# Fitting a minibinder to a Streptomyces carrier domain

Our starting design is an 80-residue helical minibinder, and its target is a carrier domain-containing protein from Streptomyces.

Target: MAQNASALQADLVPAVVHQVIRLVAPQAPQRLQSDHQLIGDLGFHSLALAELGFTLEDLFRLDSITPERAMALRTVEDIVDLIENALAENAAELPATAEVETVCAQYGTTWNPAA

Starting binder: QKKKKKSKKSKKYRRKFKERLAELIEEYINFFIEKLKEFLYLKRNGGDEEVTKEAFEEIVKYFDFFLDKFGPIIEFLLSD

The binder's second and third helices lie against the target. On helix 2, F17, R20, L21 and L24 gather around target F54, while Y28 and F31 rest on target P67. Helix 3 runs from target E68 and M71 to S46 and L47.

Every structure and binding effect here is computed, and none is measured. Each design is a set of binder replacements made on the running best and compared with it.

## 1. Positions 5, 21, 35 and 76

Q: Binder K5 has no steady contact, L21 packs on target F54, K35 pairs with target E68, and F76 rests on target L47. With K5→F, L21→V, K35→T and F76→M, would predicted binding get stronger?

A: No, it is predicted to weaken greatly, and no reliable pose emerges. A shorter side chain at 21 and the loss of a charge pair at 35 are plausible costs.

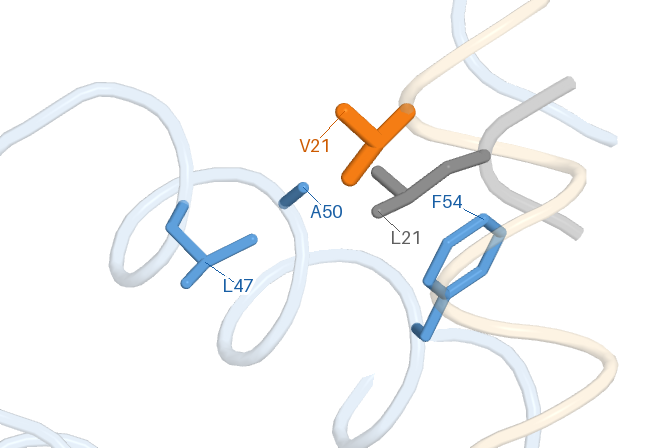
L21→V near target L47, A50 and F54, with the old side chain gray, the new one orange and target residues blue. Throughout, dashed lines are the polar contacts of just the one model drawn; some don't hold up in repeat predictions, and the text doesn't count them.

## 2. Positions 17, 58, 62 and 76

Q: Binder F17 packs on target E51 and F54, and F76 on target L47. Binder Y62 touches target M71 and hydrogen-bonds to E68, whose charge sits near binder E58. Would the F17→W, E58→Q, Y62→L, F76→T variant be predicted to bind less well?

A: Yes, far less well, and its placement is uncertain. Tryptophan may crowd position 17, or threonine may cover target L47 poorly.

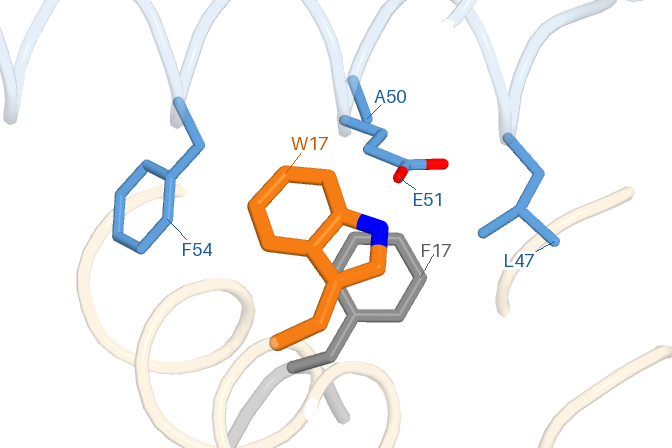
F17→W beside target L47, A50, E51 and F54.

## 3. Positions 5, 20 and 69

Q: Binder K5 is free, K69 has a backbone hydrogen bond with target S46, and R20 packs on target F54 while forming salt bridges to E57 and D58. Do K5→L, R20→M and K69→F improve predicted affinity?

A: No, predicted affinity drops. L5 reaches target Y107 and G108, and F69 keeps the backbone bond while packing on target S46 and L49. But M20 cannot form salt bridges, and the pose shifts, taking binder L21 and L24 off target F54. The added packing apparently fails to cover those losses.

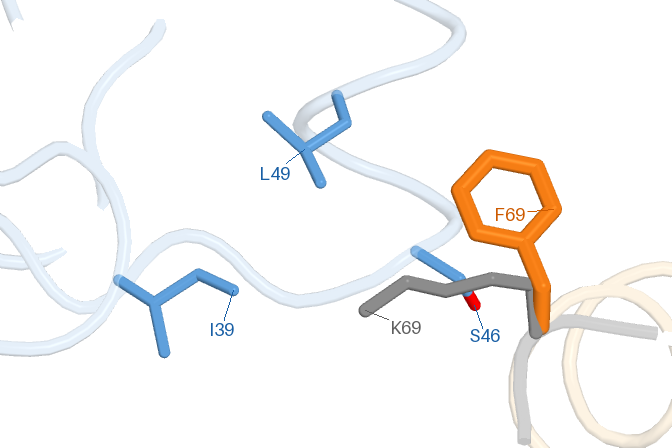
K69→F beside target I39, S46 and L49.

## 4. Positions 17, 20, 24 and 73

Q: Binder F17, R20 and L24 all touch target F54, and I73 touches target S46. Which way does predicted affinity move with F17→M, R20→L, L24→I and I73→V?

A: Sharply downward, with no dependable pose. The new residues are all hydrophobic, so the patch around target F54 probably also needs a particular shape or arginine's charge.

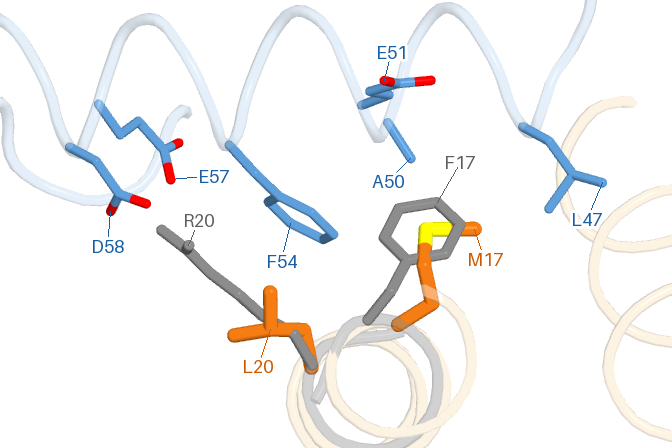
R20→L and F17→M, overlaid on the earlier pose, near target E51, F54, E57 and D58.

## 5. Positions 17, 28, 31 and 65

Q: Binder F17 lies on target E51 and F54, Y28 and F31 on target P67, and F65 on target M71. True or false: F17→Y, Y28→H, F31→L and F65→A weaken predicted binding.

A: True, by a wide margin, and the binder cannot be placed with confidence. Shrinking the side chains over target P67 and M71 likely removes much of their nonpolar cover.

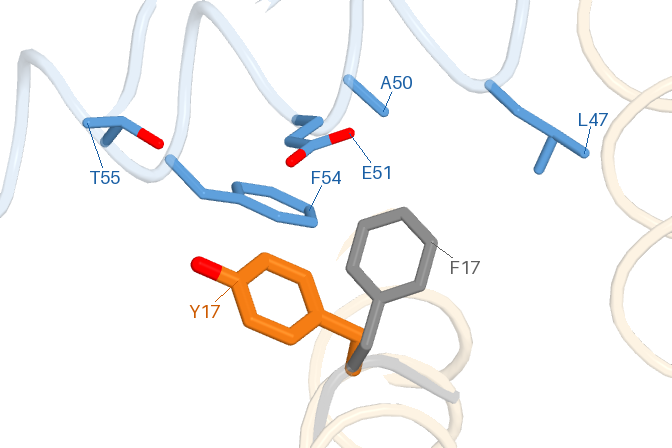
F17→Y, overlaid on the earlier pose, near target L47, E51 and F54.

## 6. Positions 9, 13, 16 and 64

Q: Binder Y13 hydrogen-bonds to target E51, while binder K9, K16 and D64 make no lasting contact. With K9→L, Y13→E, K16→E and D64→E, would predicted binding get stronger?

A: No, it is predicted to be much weaker, without a trustworthy pose. Removing lysines and adding glutamates makes the binder less positive, which probably suits this acidic target face badly.

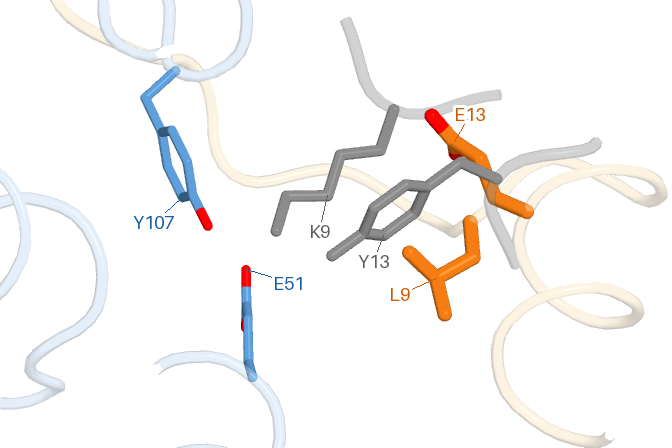
Y13→E and K9→L, overlaid on the earlier pose, near target E51 and Y107.

## 7. Positions 1, 9 and 58

Q: Binder Q1 and K9 have no steady partners, and binder E58 sits near the like charge of target E68. Would the Q1→V, K9→Q, E58→D variant be predicted to bind less well?

A: No, about as well. None of the new residues makes steady contact, and easing the apparent repulsion brings no evident benefit. The starting design remains the running best.

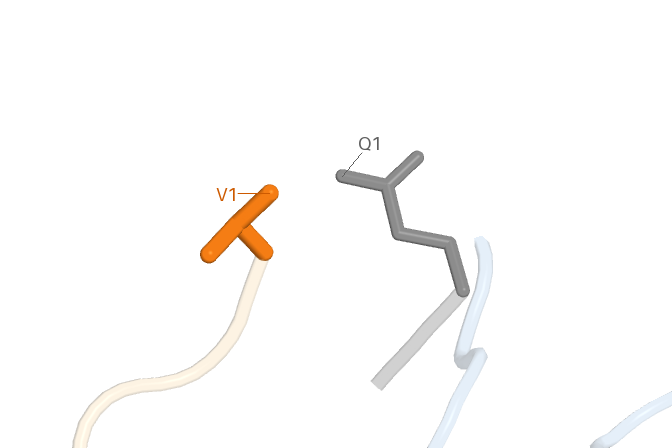
Q1→V, with the old binder overlaid on the new pose and no target residue close enough to draw.

## 8. Positions 3, 27 and 72

Q: Binder K3 has no steady contact, E27 grazes target S64, and P72 grazes target S46. Do K3→L, E27→K and P72→M improve predicted affinity?

A: Yes, predicted affinity improves, and all three replacements carry forward. M72 packs on target H45, S46 and L47. K27 settles against target S64, binder Y28 gains target T66, and L3 stays free. Methionine reaches farther than proline and is kinder to a helix, while lysine suits an acidic target. Either could contribute.

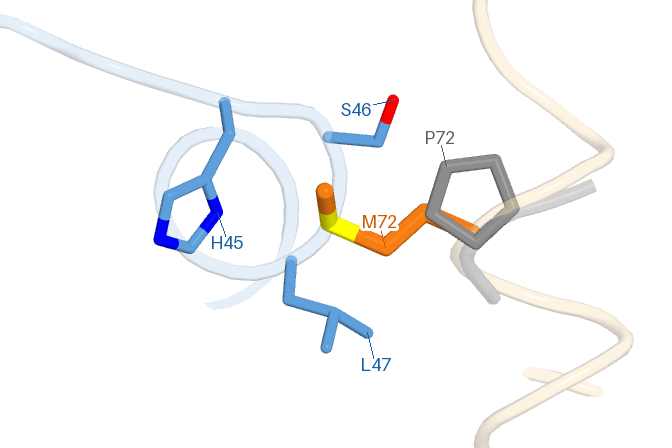
P72→M beside target H45, S46 and L47.

## 9. Positions 2, 57, 58 and 69

Q: In the new running best, binder K2, E57 and E58 lack steady contacts, and K69 has its backbone bond with target S46. Which way does predicted affinity move with K2→I, E57→D, E58→L and K69→H?

A: Upward, and all four are kept. H69 retains the backbone bond and adds hydrogen bonding and packing with target S46, as its compact polar ring is well suited to do. The other new residues make no steady contact, and some packing on target S64, P67 and M71 is lost. Histidine is the most visible explanation, though it is not tested alone.

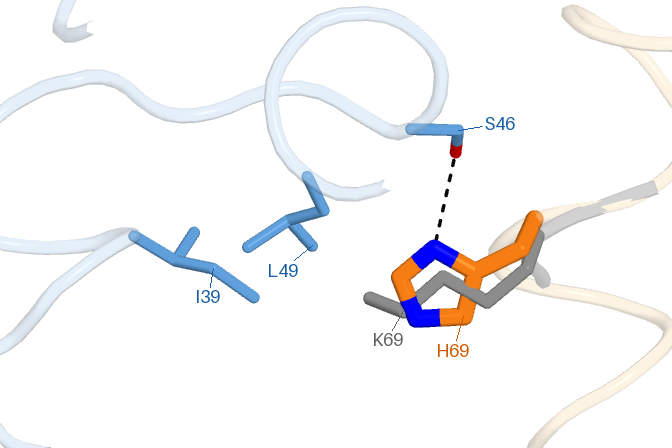
K69→H beside target I39, S46 and L49.

## 10. Positions 5, 31 and 69

Q: Binder K5 brushes target Q106, F31 packs on target T66 and P67, and H69 bonds to target S46. True or false: K5→Y, F31→K and H69→T weaken predicted binding.

A: True, and greatly. Y5 hydrogen-bonds to target E51, and K31 forms a salt bridge with target E68, but T69 only packs on target S46. The pose shifts, and binder Y28 loses target T66 and its hydrogen bond to the I65 backbone. The new polar contacts seem a poor trade for those anchors.

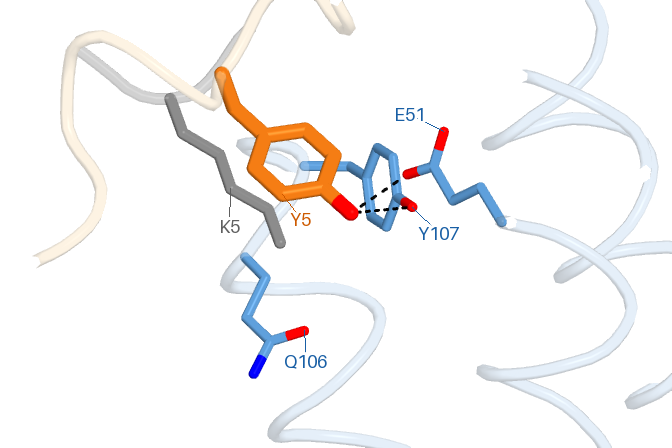
K5→Y beside target E51, Q106 and Y107.

## 11. Positions 1, 20, 72 and 73

Q: Binder Q1 bonds to the backbone of target V24, R20 pairs with target E57 and D58, and M72 and I73 flank target S46. With Q1→M, R20→E, M72→F and I73→F, would predicted binding get stronger?

A: No, it is predicted to fall steeply, and no convincing pose appears. Glutamate at 20 would face acidic neighbors, and the phenylalanines may crowd target S46.

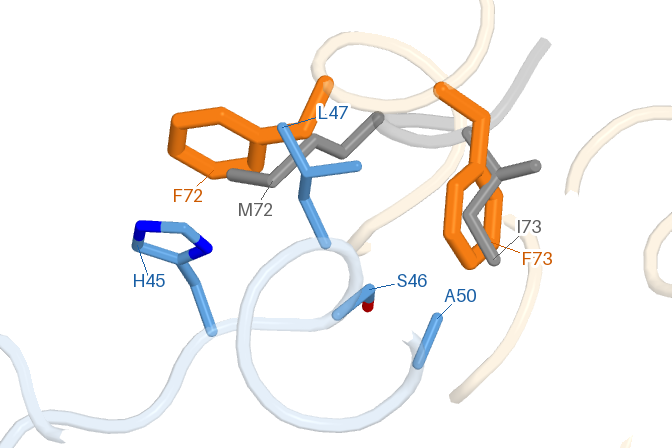
M72→F and I73→F near target H45, S46, L47 and A50.

## 12. Positions 1, 22 and 62

Q: Binder Q1 bonds to the target V24 backbone, and A22 is free. Binder Y62 packs on target P67, E68 and M71 and hydrogen-bonds to E68. Would the Q1→S, A22→V, Y62→L variant be predicted to bind less well?

A: No, it is predicted to bind better, and all three join the running best. S1 and V22 make no steady contact. L62 gives up target E68 but holds P67 and M71, while binder F31 and L58 pick up target E68 and binder K61 regains target M71. The smaller leucine may let its neighbors settle closer. Y62→L also appears in design 2, so that loss likely reflects its companions or its setting.

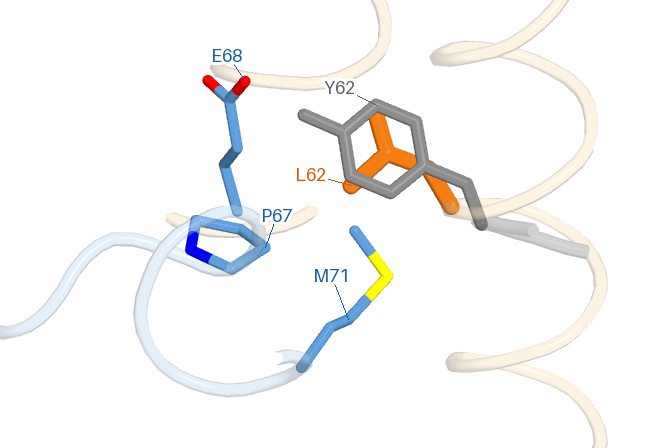
Y62→L beside target P67, E68 and M71.

## 13. Positions 20, 62 and 68

Q: Binder R20 pairs with target E57 and D58, L62 packs on target P67 and M71, and binder D68 skims target S46. Do R20→Q, L62→F and D68→A improve predicted affinity?

A: No, predicted affinity drops a long way. Q20 keeps target F54 but loses the salt bridges, F62 loses target M71, and A68 still only skims target S46. Binder Y28 also lets go of target I65 and T66. As in design 3, touching F54 seems no substitute for arginine's charge.

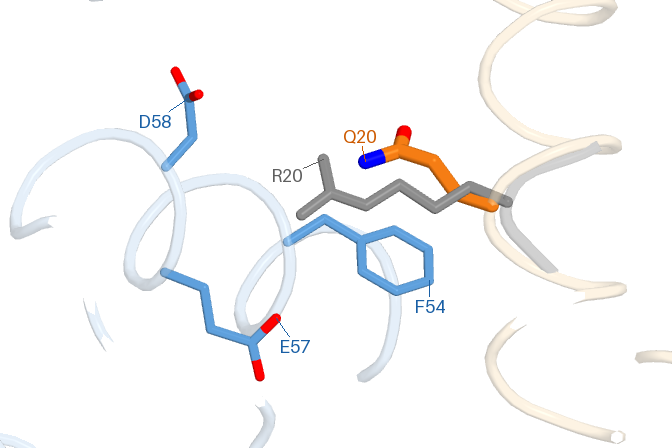
R20→Q beside target F54, E57 and D58.

## 14. Positions 17, 21, 24 and 72

Q: Binder F17, L21 and L24 surround target F54, and M72 spans target H45, S46 and L47. Which way does predicted affinity move with F17→Y, L21→Y, L24→I and M72→L?

A: Far downward. Y21 spreads over target L47, A50 and F54, and I24 keeps F54, but Y17 loses target E51 and L72 holds only target H45. The pose shifts, breaking the hydrogen bonds from binder K27 and Y28 to target S64 and I65. Extra bulk at 21 may push the helix out of place.

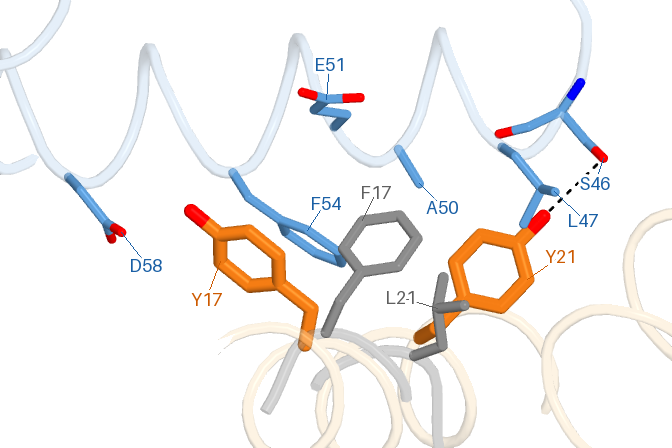
L21→Y and F17→Y near target L47, A50, E51 and F54.

## 15. Positions 13, 17 and 61

Q: Binder Y13 now just brushes target E51, F17 packs on target E51 and F54, and K61 on target M71. True or false: Y13→F, F17→E and K61→R weaken predicted binding.

A: True, it is predicted to be weaker. R61 keeps target M71, but neither F13 nor E17 makes steady contact. The likeliest cost is at 17, where an acid near target E51 replaces the ring that covered F54.

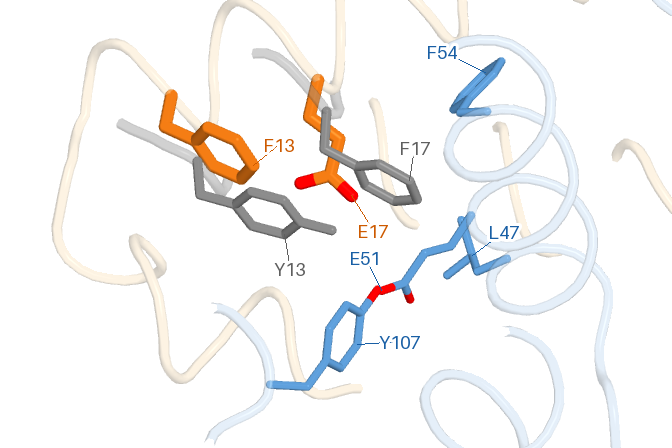
F17→E and Y13→F near target L47, E51, F54 and Y107.

## 16. Positions 17, 21 and 62

Q: Binder F17 and L21 press on target F54, and L62 on target P67 and M71. With F17→A, L21→M and L62→R, would predicted binding get stronger?

A: No, it is predicted to weaken greatly, leaving the pose unresolved. Alanine probably opens a gap beside target F54, and arginine puts a charge on a nonpolar patch.

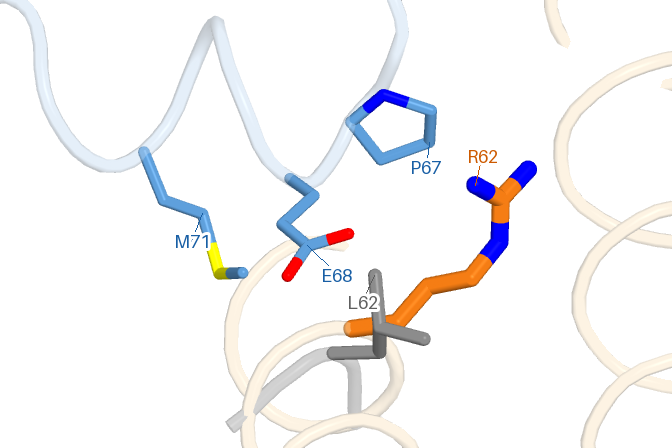
L62→R, overlaid on the earlier pose, near target P67, E68 and M71.

## 17. Positions 5, 20 and 21

Q: Binder K5 is free, R20 and L21 touch target F54, and R20 pairs with target E57 and D58. Would the K5→E, R20→L, L21→M variant be predicted to bind less well?

A: Yes, far less well, with no credible pose. Leucine cannot form the salt bridges, and the binder again loses positive charge, a likely handicap here.

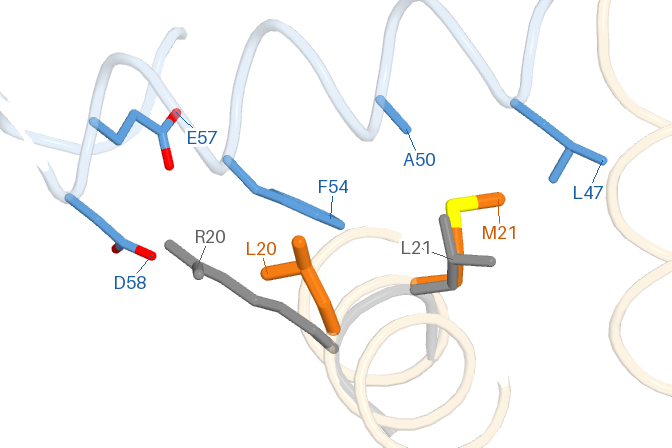
R20→L and L21→M, overlaid on the earlier pose, near target F54, E57 and D58.

## The resulting binder

Design 12 is the best overall, with a confidently modelled interface and far better predicted binding than the start. It combines Q1→S, K2→I, K3→L, A22→V, E27→K, E57→D, E58→L, Y62→L, K69→H and P72→M.

Final binder: SILKKKSKKSKKYRRKFKERLVELIEKYINFFIEKLKEFLYLKRNGGDEEVTKEAFDLIVKLFDFFLDHFGMIIEFLLSD

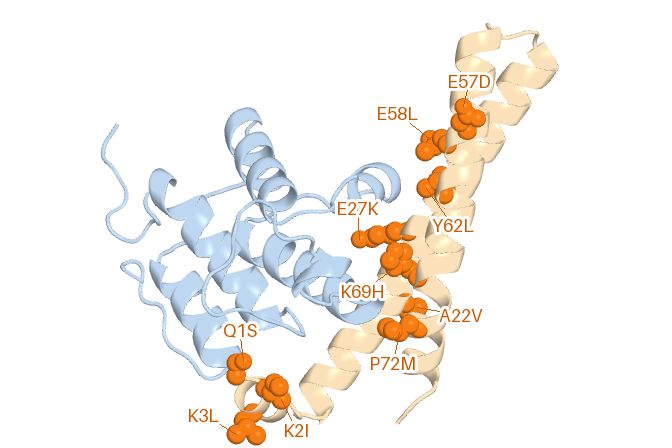
The whole final complex, with the target pale blue, the binder pale orange and side chains that differ from the start as orange spheres.

## What this target wants

The replacements come in groups, so preferences at single positions are inferences.

Around target F54, the predictions favor binder F17, L21 and L24, with R20 reaching target E57 and D58. Every design that changes any of these is predicted to bind worse.

Along target S64 to M71, they favor binder K27 and Y28 for hydrogen bonds, rings at 31 and 65 for packing, and leucine at 62, supported by L58 and K61. At target H45 to L47, they favor a hydrogen-bonding histidine at binder position 69 and a long, flexible methionine at 72, with I73 and F76 alongside.

The predictions argue against acids on the binder facing target E51, E57 and D58, against shrinking the aromatic anchors, and against new contacts that come at the price of pulling binder Y28 off the target loop.